Scientist: The target is thymidine kinase, the enzyme that phosphorylates thymidine. The site is a stretch of loops with neighboring helices and strands, mixing hydrophobic and charged side chains.

The target sequence is: MASLYFTYSAMNAGKSTSLLQVAHNYEERQQHVLLMTPALDDRAGKGRIASRLGIGRDAVSFTHRTDLAAVVRARYMQQAIDCVLIDEAQFLSEEQVWQLSSLADTDNIPVMCYGIRTDAFGNAFPGSAVLLAIADKLVEMKTICHCGRKATMSLRVDEQGNAIRMGQQIAIGGNDRYVSCCRKHWKEAMGLR

The starting design, a 63-residue minibinder, is: MKRPEKLTPENVAKVMEEYIEYYKKNSKKKYKQAVSIISDFLSRAKDLSDEGLEFYLDMMEDL

Predicted complex (target, then binder):
């Protein structure tokens, strides 16, 4: 019986590499995977998923309103699909997460979603919240805080290393960066207890 | 709220701010979600395609 998986991390580091490795493993066994990604940017090429190592694959892009089950089923009619891999799954709508679950339940197609859990302000992304609630398997990709403890939070910092807090003005195209940290140090940076 | 005629990061941000003000008055939960979405948008805005800009507008509308 096929399962719905959610593999998540505190930030984007390493998750696309993990997704692409799973795709490679299927293809080594002559099994076919369908890679899907939100239609956000063209940096890797339109309809592509790439790792930080520059290794990329063609993918089916989708909008926030695409019927994902319909797309997969239509492609399955042309060629059997042994697994569906979803990148940036935090951007899925609630409806899209349920559509993906029907592929696992009705079509017996494993679905593996990859994404981040929370934003820099500690709020769950809508897609991540639904996946955390209904996925059959949850896989945490572990990263490390500067203190050496497990990093579970994402912190947005300016060029000076100062934390950007909720409500601060954020410039389009600024030089902000993200760091992963444990919840204790995230709270300290955000001025919380 | 009306979609901008010219899709630019600046125009999209203005529309998203209108959604944030609407949700602030009408739903505490949706307000927090909208603030999170615009924050993520601003971190990616220079890299977004026109489809990506519309994706964020869809997310705000679909809250």
């Amino acid at each position: 019986m096929a399962s719905l998986y959610f593999t998540y991390s505190a930030m984007n580091a390493g998750k696309s590499t993990s997704l692409l490795q799973v795709a490679h493993n299927y293809e080594e066994r002559q099994q076919h995977v369908l890679l899907m990604t939100p239609a956000l940017d063209d940096r890797a090429g339109k309809g592509r998923i790439a790792s930080r190592l520059g290794i990329g694959r063609d993918a089916v892009s989708f909008t926030h309103r695409t019927d994902l089950a319909a797309v997969v089923r239509a492609r399955y009619m042309q060629q059997a699909i042994d697994c569906v891999l979803i990148d940036e799954a935090q951007f899925l709508s609630e409806e899209q997460v349920w559509q993906l679950s029907s592929l696992a339940d009705t079509d017996n197609i494993p679905v593996m979603c990859y994404g981040i859990r929370t934003d820099a302000f500690g709020n769950a992304f809508p897609g991540s919240a639904v996946l955390l609630a209904i996925a059959d398997k949850l896989v945490e990709m572990k990263t490390i805080c500067h203190c050496g403890r497990k990093a579970t939070m994402s912190l947005r910092v300016d060029e000076q290393g100062n934390a950007i807090r909720m409500g601060q003005q954020i410039a389009i195209g600024g030089n902000d960066r993200y760091v992963s940290c444990c919840r204790k140090h995230w709270k300290e940076a955000m001025g919380l207890r | 709220m009306k979609r901008p005629e010219k899709l630019t990061p600046e125009n999209v941000a203005k529309v998203m701010e209108e959604y944030i003000e609407y949700y602030k008055k009408n739903s505490k939960k949706k307000y927090k979600q909208a603030v999170s979405i615009i924050s993520d948008f601003l971190s990616r805005a220079k890299d977004l395609s026109d489809e990506g800009l519309e994706f964020y507008l869809d997310m705000m509308e679909d809250l």

Colleague: Every structure and effect here comes from computer prediction, not measurement. Each candidate is made from the best design so far, the parent, and compared with it.

Scientist: Does changing binder phenylalanine 55 to leucine make a stronger binder?

Colleague: No, it's predicted to be far weaker. From helix 3, Phe55 rests against target Pro38, Leu40, Thr63, His64 and Phe91. Leucine loses Pro38, and binder Asp40 leaves target Phe91. The smaller side chain probably fills this pocket less well.

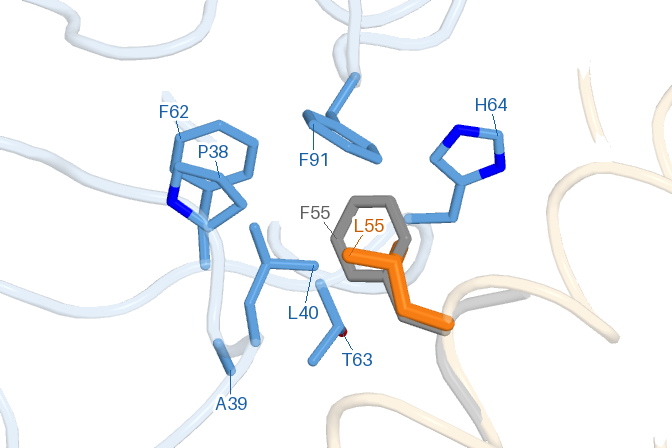
Phenylalanine 55 (gray) to leucine (orange), with target residues including Pro38, Leu40 and Phe91 in blue. Dashes in these pictures mark polar contacts in a single prediction; some don't hold up in repeat predictions, and the text doesn't count them.

Scientist: Imagine changing phenylalanine 55 to isoleucine instead. How would affinity compare?

Colleague: Predicted affinity is lower than the parent's. Isoleucine keeps target Pro38, Leu40 and Thr63 and adds Ala39, but loses His64 and Phe91. Neither aliphatic replacement seems to span the pocket as the ring does.

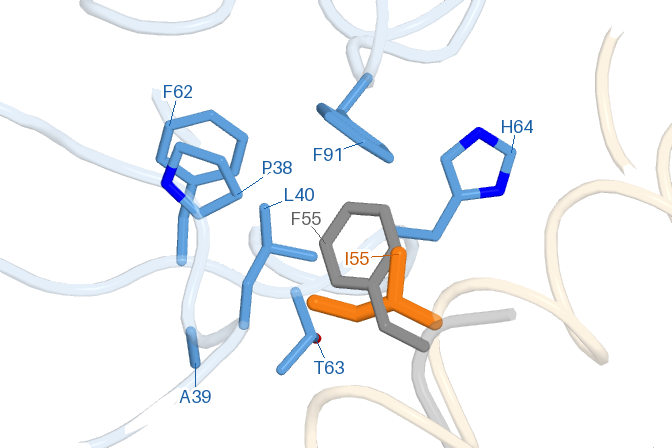
Phenylalanine 55 to isoleucine, with target Pro38, Ala39, His64 and Phe91.

Scientist: True or false: serine 39 to aspartate plus methionine 59 to tyrosine would outperform the parent.

Colleague: False, it's expected to underperform. Asp39 forms a salt bridge with target Arg156, where serine hydrogen-bonded, and Tyr59 additionally reaches target Pro126 and the Phe91 backbone. Losses elsewhere, including binder Asp47's salt bridge to target Arg43, may outweigh those gains, but neither change can be singled out.

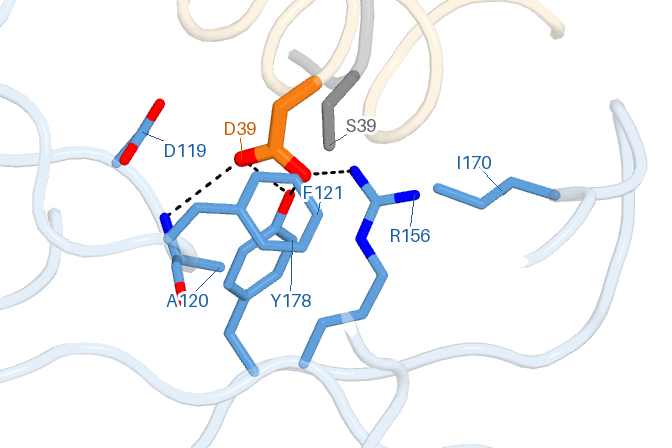
Serine 39 to aspartate, with target Asp119, Phe121, Arg156 and Tyr178.

Scientist: Tell me whether proline 9 to phenylalanine with glutamate 10 to arginine affects binding.

Colleague: It seems to: modelled binding weakens sharply. Both original residues, in helix 1, touch target Ile172. Phe9 still does, while Arg10 finds no lasting partner. Replacing proline could also disturb the start of the helix, though the two effects aren't separated.

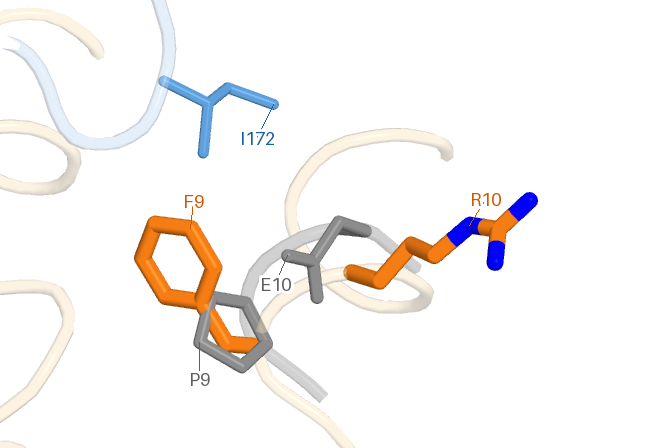
Proline 9 to phenylalanine and glutamate 10 to arginine, with target Ile172.

Scientist: My claim is that changing lysine 46 to glutamate leaves binding about equal. True or false?

Colleague: True, about equal in the prediction. Lysine only grazes target Gly173, whereas glutamate settles against it and Ile172. Other contacts slip, including binder Asp40's with target Phe125, perhaps cancelling the gain. The parent stays.

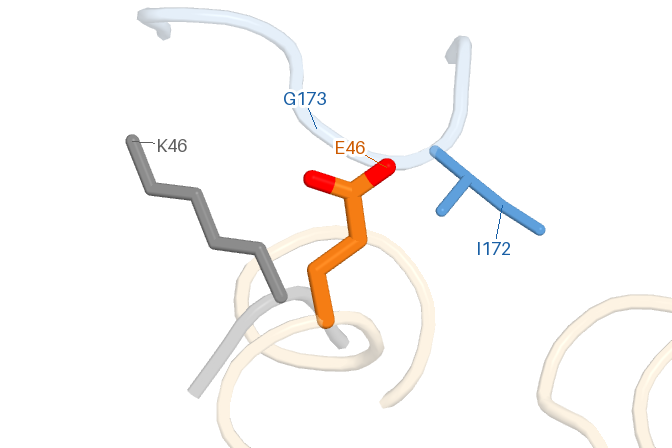
Lysine 46 to glutamate, with target Ile172 and Gly173.

Scientist: Is the candidate with glycine 52 to asparagine and tyrosine 56 to arginine a stronger binder?

Colleague: No, it's predicted to be much weaker, and its placement is uncertain. In the parent, Gly52 makes a backbone hydrogen bond with target Ala39, and Tyr56 brushes target Leu40 and Phe91. Asparagine might crowd that close approach, or arginine's charge might suit the hydrophobic surroundings poorly.

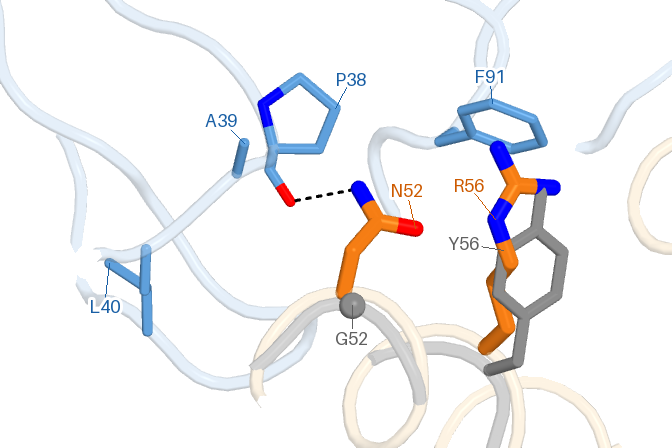
Glycine 52 to asparagine and tyrosine 56 to arginine, with target Ala39, Leu40 and Phe91.

Scientist: Suppose the only change is aspartate 62 to serine. How would affinity compare?

Colleague: Computed affinity is roughly unchanged, so the parent stays. Serine keeps the hydrogen bond to target His64 but gives up the salt bridge to Arg65, suggesting that this bridge is dispensable.

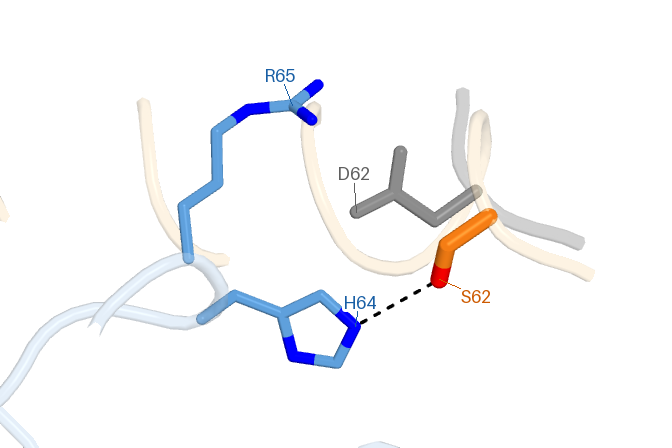
Aspartate 62 to serine, with target His64 and Arg65.

Scientist: True or false: serine 39 to threonine plus serine 43 to aspartate would beat the parent.

Colleague: True, it's predicted to bind better, and it becomes the parent. On helix 2, Thr39 stays against target Phe121 but drops serine's hydrogen bonding to Arg156. Asp43 now forms a salt bridge with that arginine and preserves the hydrogen bond to target Tyr178. The charge pairing plausibly helps, although the gain belongs to both changes together.

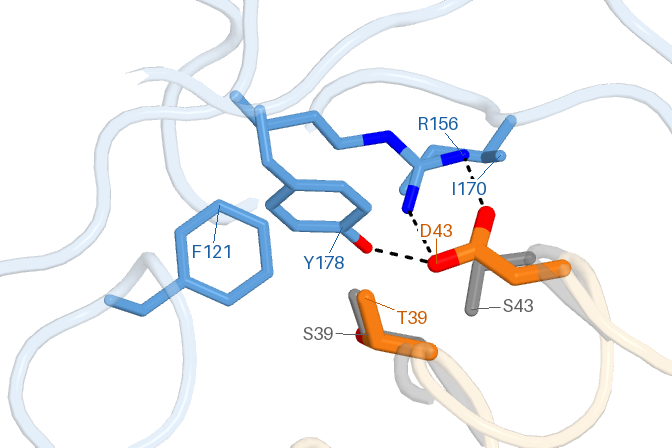
Serine 39 to threonine and serine 43 to aspartate, with target Phe121, Arg156 and Tyr178.

Scientist: Does changing tyrosine 56 to methionine affect binding?

Colleague: Apparently so: predicted binding weakens greatly. Tyrosine only skims target Leu40 and Phe91, and methionine skims Leu40 alone. Such light contacts hardly explain the drop. The ring may help position helix 2, since binder Asp43 and Arg44 now lie near like charges, target Asp176 and Arg43.

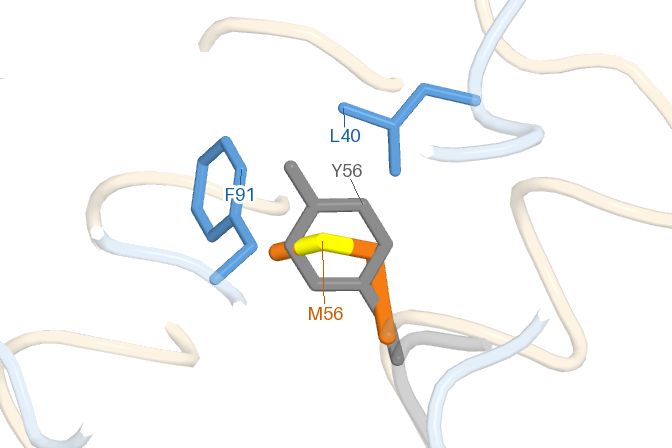
Tyrosine 56 to methionine, with target Leu40 and Phe91.

Scientist: Here's a claim: the aspartate 40 to alanine candidate and the parent bind about equally.

Colleague: False; it's modelled to bind far worse. Asp40 lies against target Phe91 and Phe125, while alanine reaches only Phe91. Binder Ser49 also loses its hydrogen bonding to target Leu40, so the shortening may unsettle more distant parts of the interface.

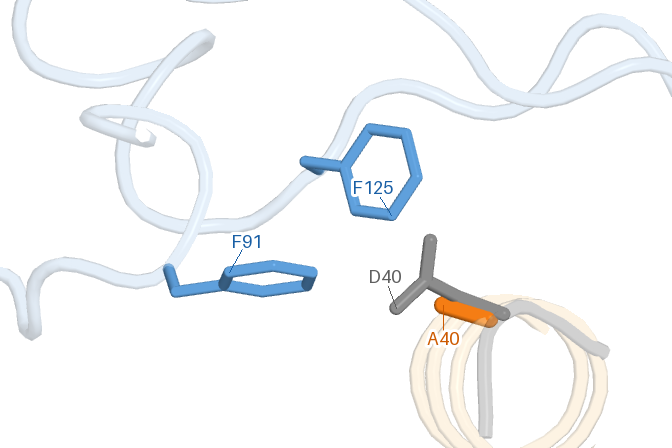
Aspartate 40 to alanine, with target Phe91 and Phe125.

Scientist: Does aspartate 62 to asparagine give a stronger binder?

Colleague: No, a weaker one by prediction. Asparagine loses both the hydrogen bond to target His64 and the salt bridge to Arg65, and binder Glu61 loses its own bridge to that arginine. Since serine is tolerated in the earlier parent, the His64 bond or the Glu61 bridge may matter more than the charge at 62.

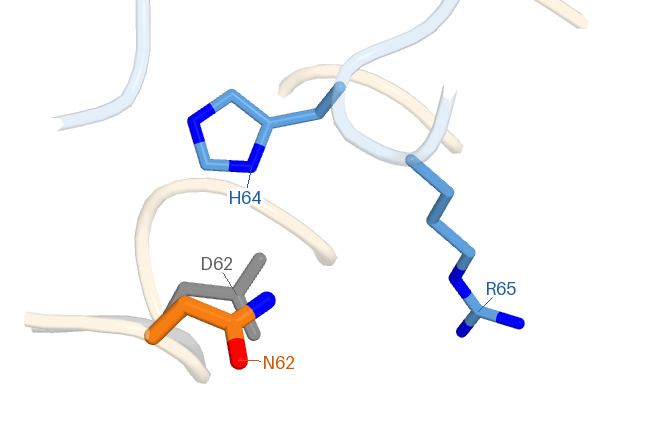
Aspartate 62 to asparagine, with target His64 and Arg65.

Scientist: Picture aspartate 43 to serine together with methionine 59 to histidine. What happens to affinity?

Colleague: Expected affinity is far lower, with no reliable bound arrangement. Serine cannot supply Asp43's salt bridge to target Arg156, and histidine is more polar and less flexible than Met59, which nestles against target His64 and Phe91. Either could contribute.

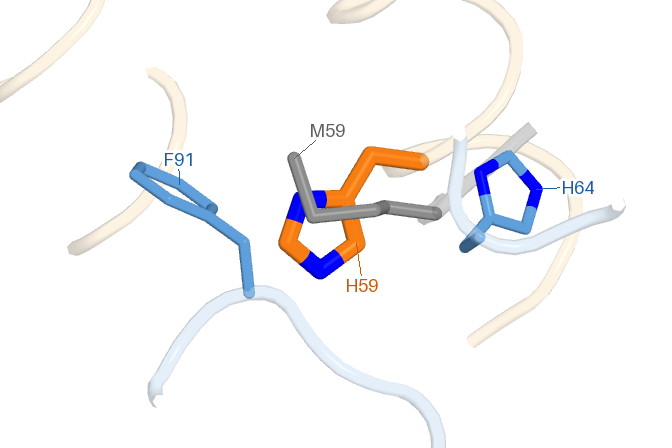
Methionine 59 to histidine, with target His64 and Phe91.

Scientist: True or false: glutamine 33 to tyrosine would outperform the parent.

Colleague: True, it's predicted to do better, and the change carries forward. Glutamine touches only target Pro126, whereas tyrosine covers Ala124, Phe125, Pro126 and Ala129. A broad ring probably suits this nonpolar patch better than an amide does.

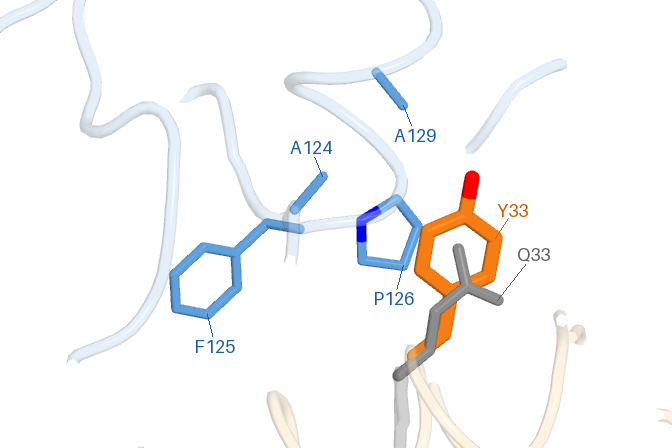
Glutamine 33 to tyrosine, with target Ala124, Phe125, Pro126 and Ala129.

Scientist: Tell me whether serine 36 to arginine with aspartate 47 to tyrosine matters for binding.

Colleague: It seems to: computed binding falls steeply, and the candidate can't be placed with confidence. Ser36 sits against target Asp119 and Phe125, where arginine may be too bulky, and tyrosine cannot reproduce Asp47's salt bridge to target Arg43. Their separate effects are unknown.

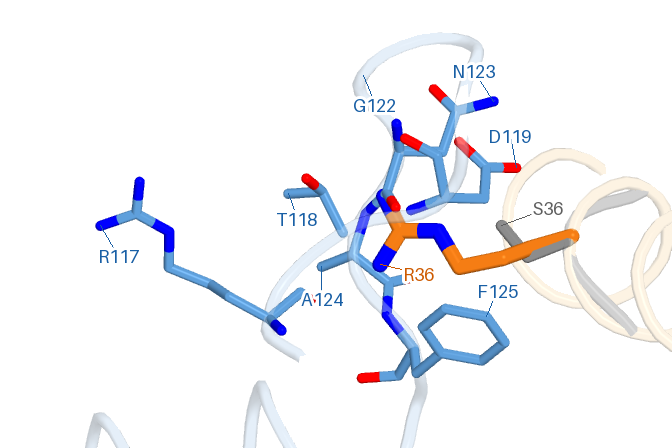
Serine 36 to arginine, overlaid on the parent's pose, with target Asp119, Asn123 and Phe125.

Scientist: Suppose I claim that serine 36 to alanine leaves binding about equal. True or false?

Colleague: False; it's predicted to bind better and becomes the parent. Alanine gives up the hydrogen bond to target Asp119, stays against Asp119 and Phe125, and adds contact with Asn123. The hydroxyl may not repay the cost of shedding water, and alanine also generally favors a helix.

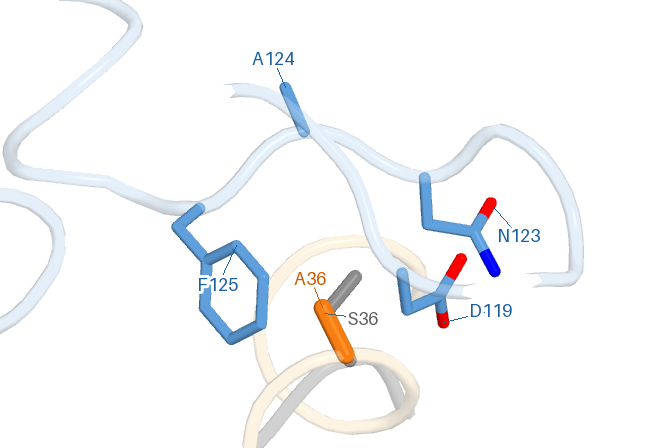
Serine 36 to alanine, with target Asp119, Asn123 and Phe125.

Scientist: Is the isoleucine 37 to tryptophan candidate a stronger binder?

Colleague: No, it's expected to be much weaker. Isoleucine touches target Pro126, and tryptophan adds Phe91 and Phe125. However, binder Tyr33 loses target Ala124, Phe125 and Ala129. The two large rings, a helical turn apart, probably compete for space.

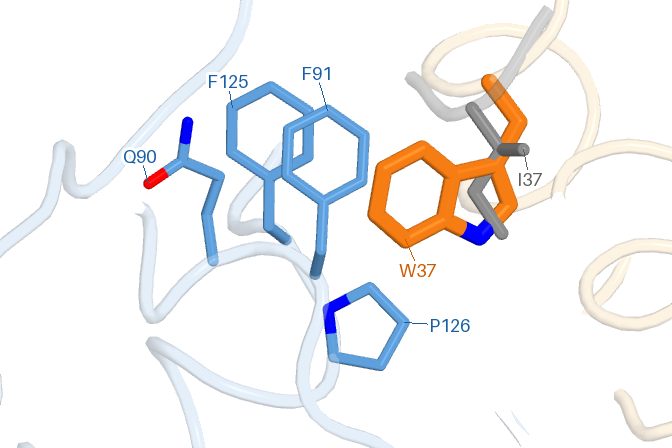
Isoleucine 37 to tryptophan, with target Phe91, Phe125 and Pro126.

Scientist: Imagine isoleucine 38 to leucine plus aspartate 47 to serine. How would affinity compare?

Colleague: Predicted affinity is far lower. Neither residue at 38 holds a target contact. Asp47 only grazes target Asp41 in this parent, while Ser47 gains a backbone hydrogen bond with target Arg43. Meanwhile, binder Ser49 and Gly52 lose their backbone pairing with target Leu40 and Ala39. Either change might shift that stretch of the binder.

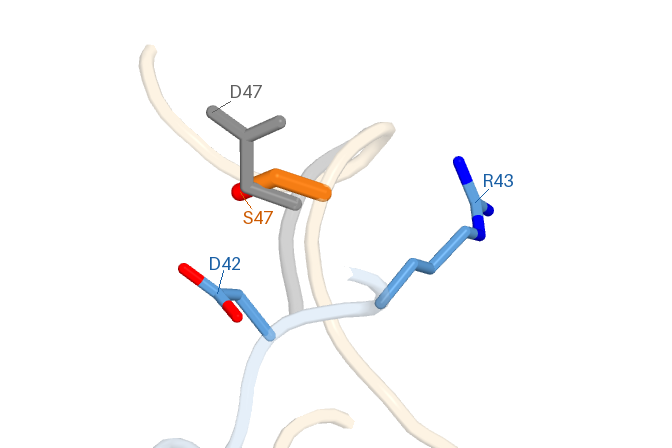
Aspartate 47 to serine, with target Asp42 and Arg43.

Scientist: Which design comes out best overall?

Colleague: The one combining glutamine 33 to tyrosine, serine 36 to alanine, serine 39 to threonine and serine 43 to aspartate. It's predicted to bind far better than the start, with a confidently modelled interface.

Its sequence is: MKRPEKLTPENVAKVMEEYIEYYKKNSKKKYKYAVAIITDFLDRAKDLSDEGLEFYLDMMEDL

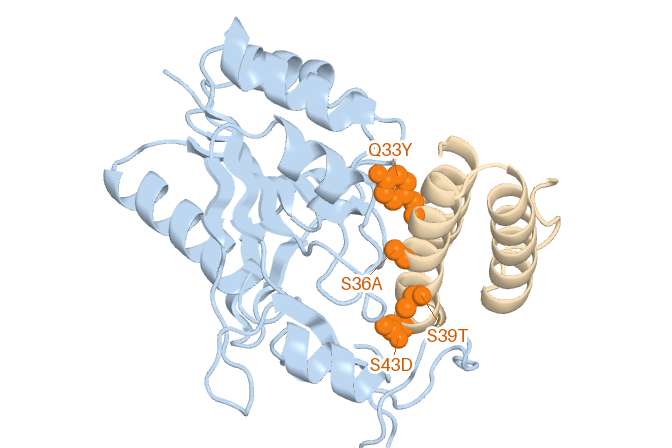
The final complex, with the target pale blue, the binder pale orange and side chains that differ from the start as orange spheres.

Scientist: What does this target want from a binder?

Colleague: On binder helix 2, the predictions favor an aromatic residue at 33 over target Phe125 and Pro126, a small nonpolar one at 36, and aspartate over alanine at 40. They also favor Thr39 together with an acidic residue at 43, facing target Arg156 and Tyr178.

On helix 3, they favor Phe55 spanning the target pocket from Pro38 to Phe91, tyrosine at 56, and a side chain at 62 that hydrogen-bonds to target His64. Binder Gly52 and Met59 look worth keeping, though that evidence comes from paired changes.

They argue against bulk that crowds binder Tyr33, and against disturbing the backbone pairing with target Ala39 and Leu40. A new local contact can be a poor trade if it displaces others across the interface.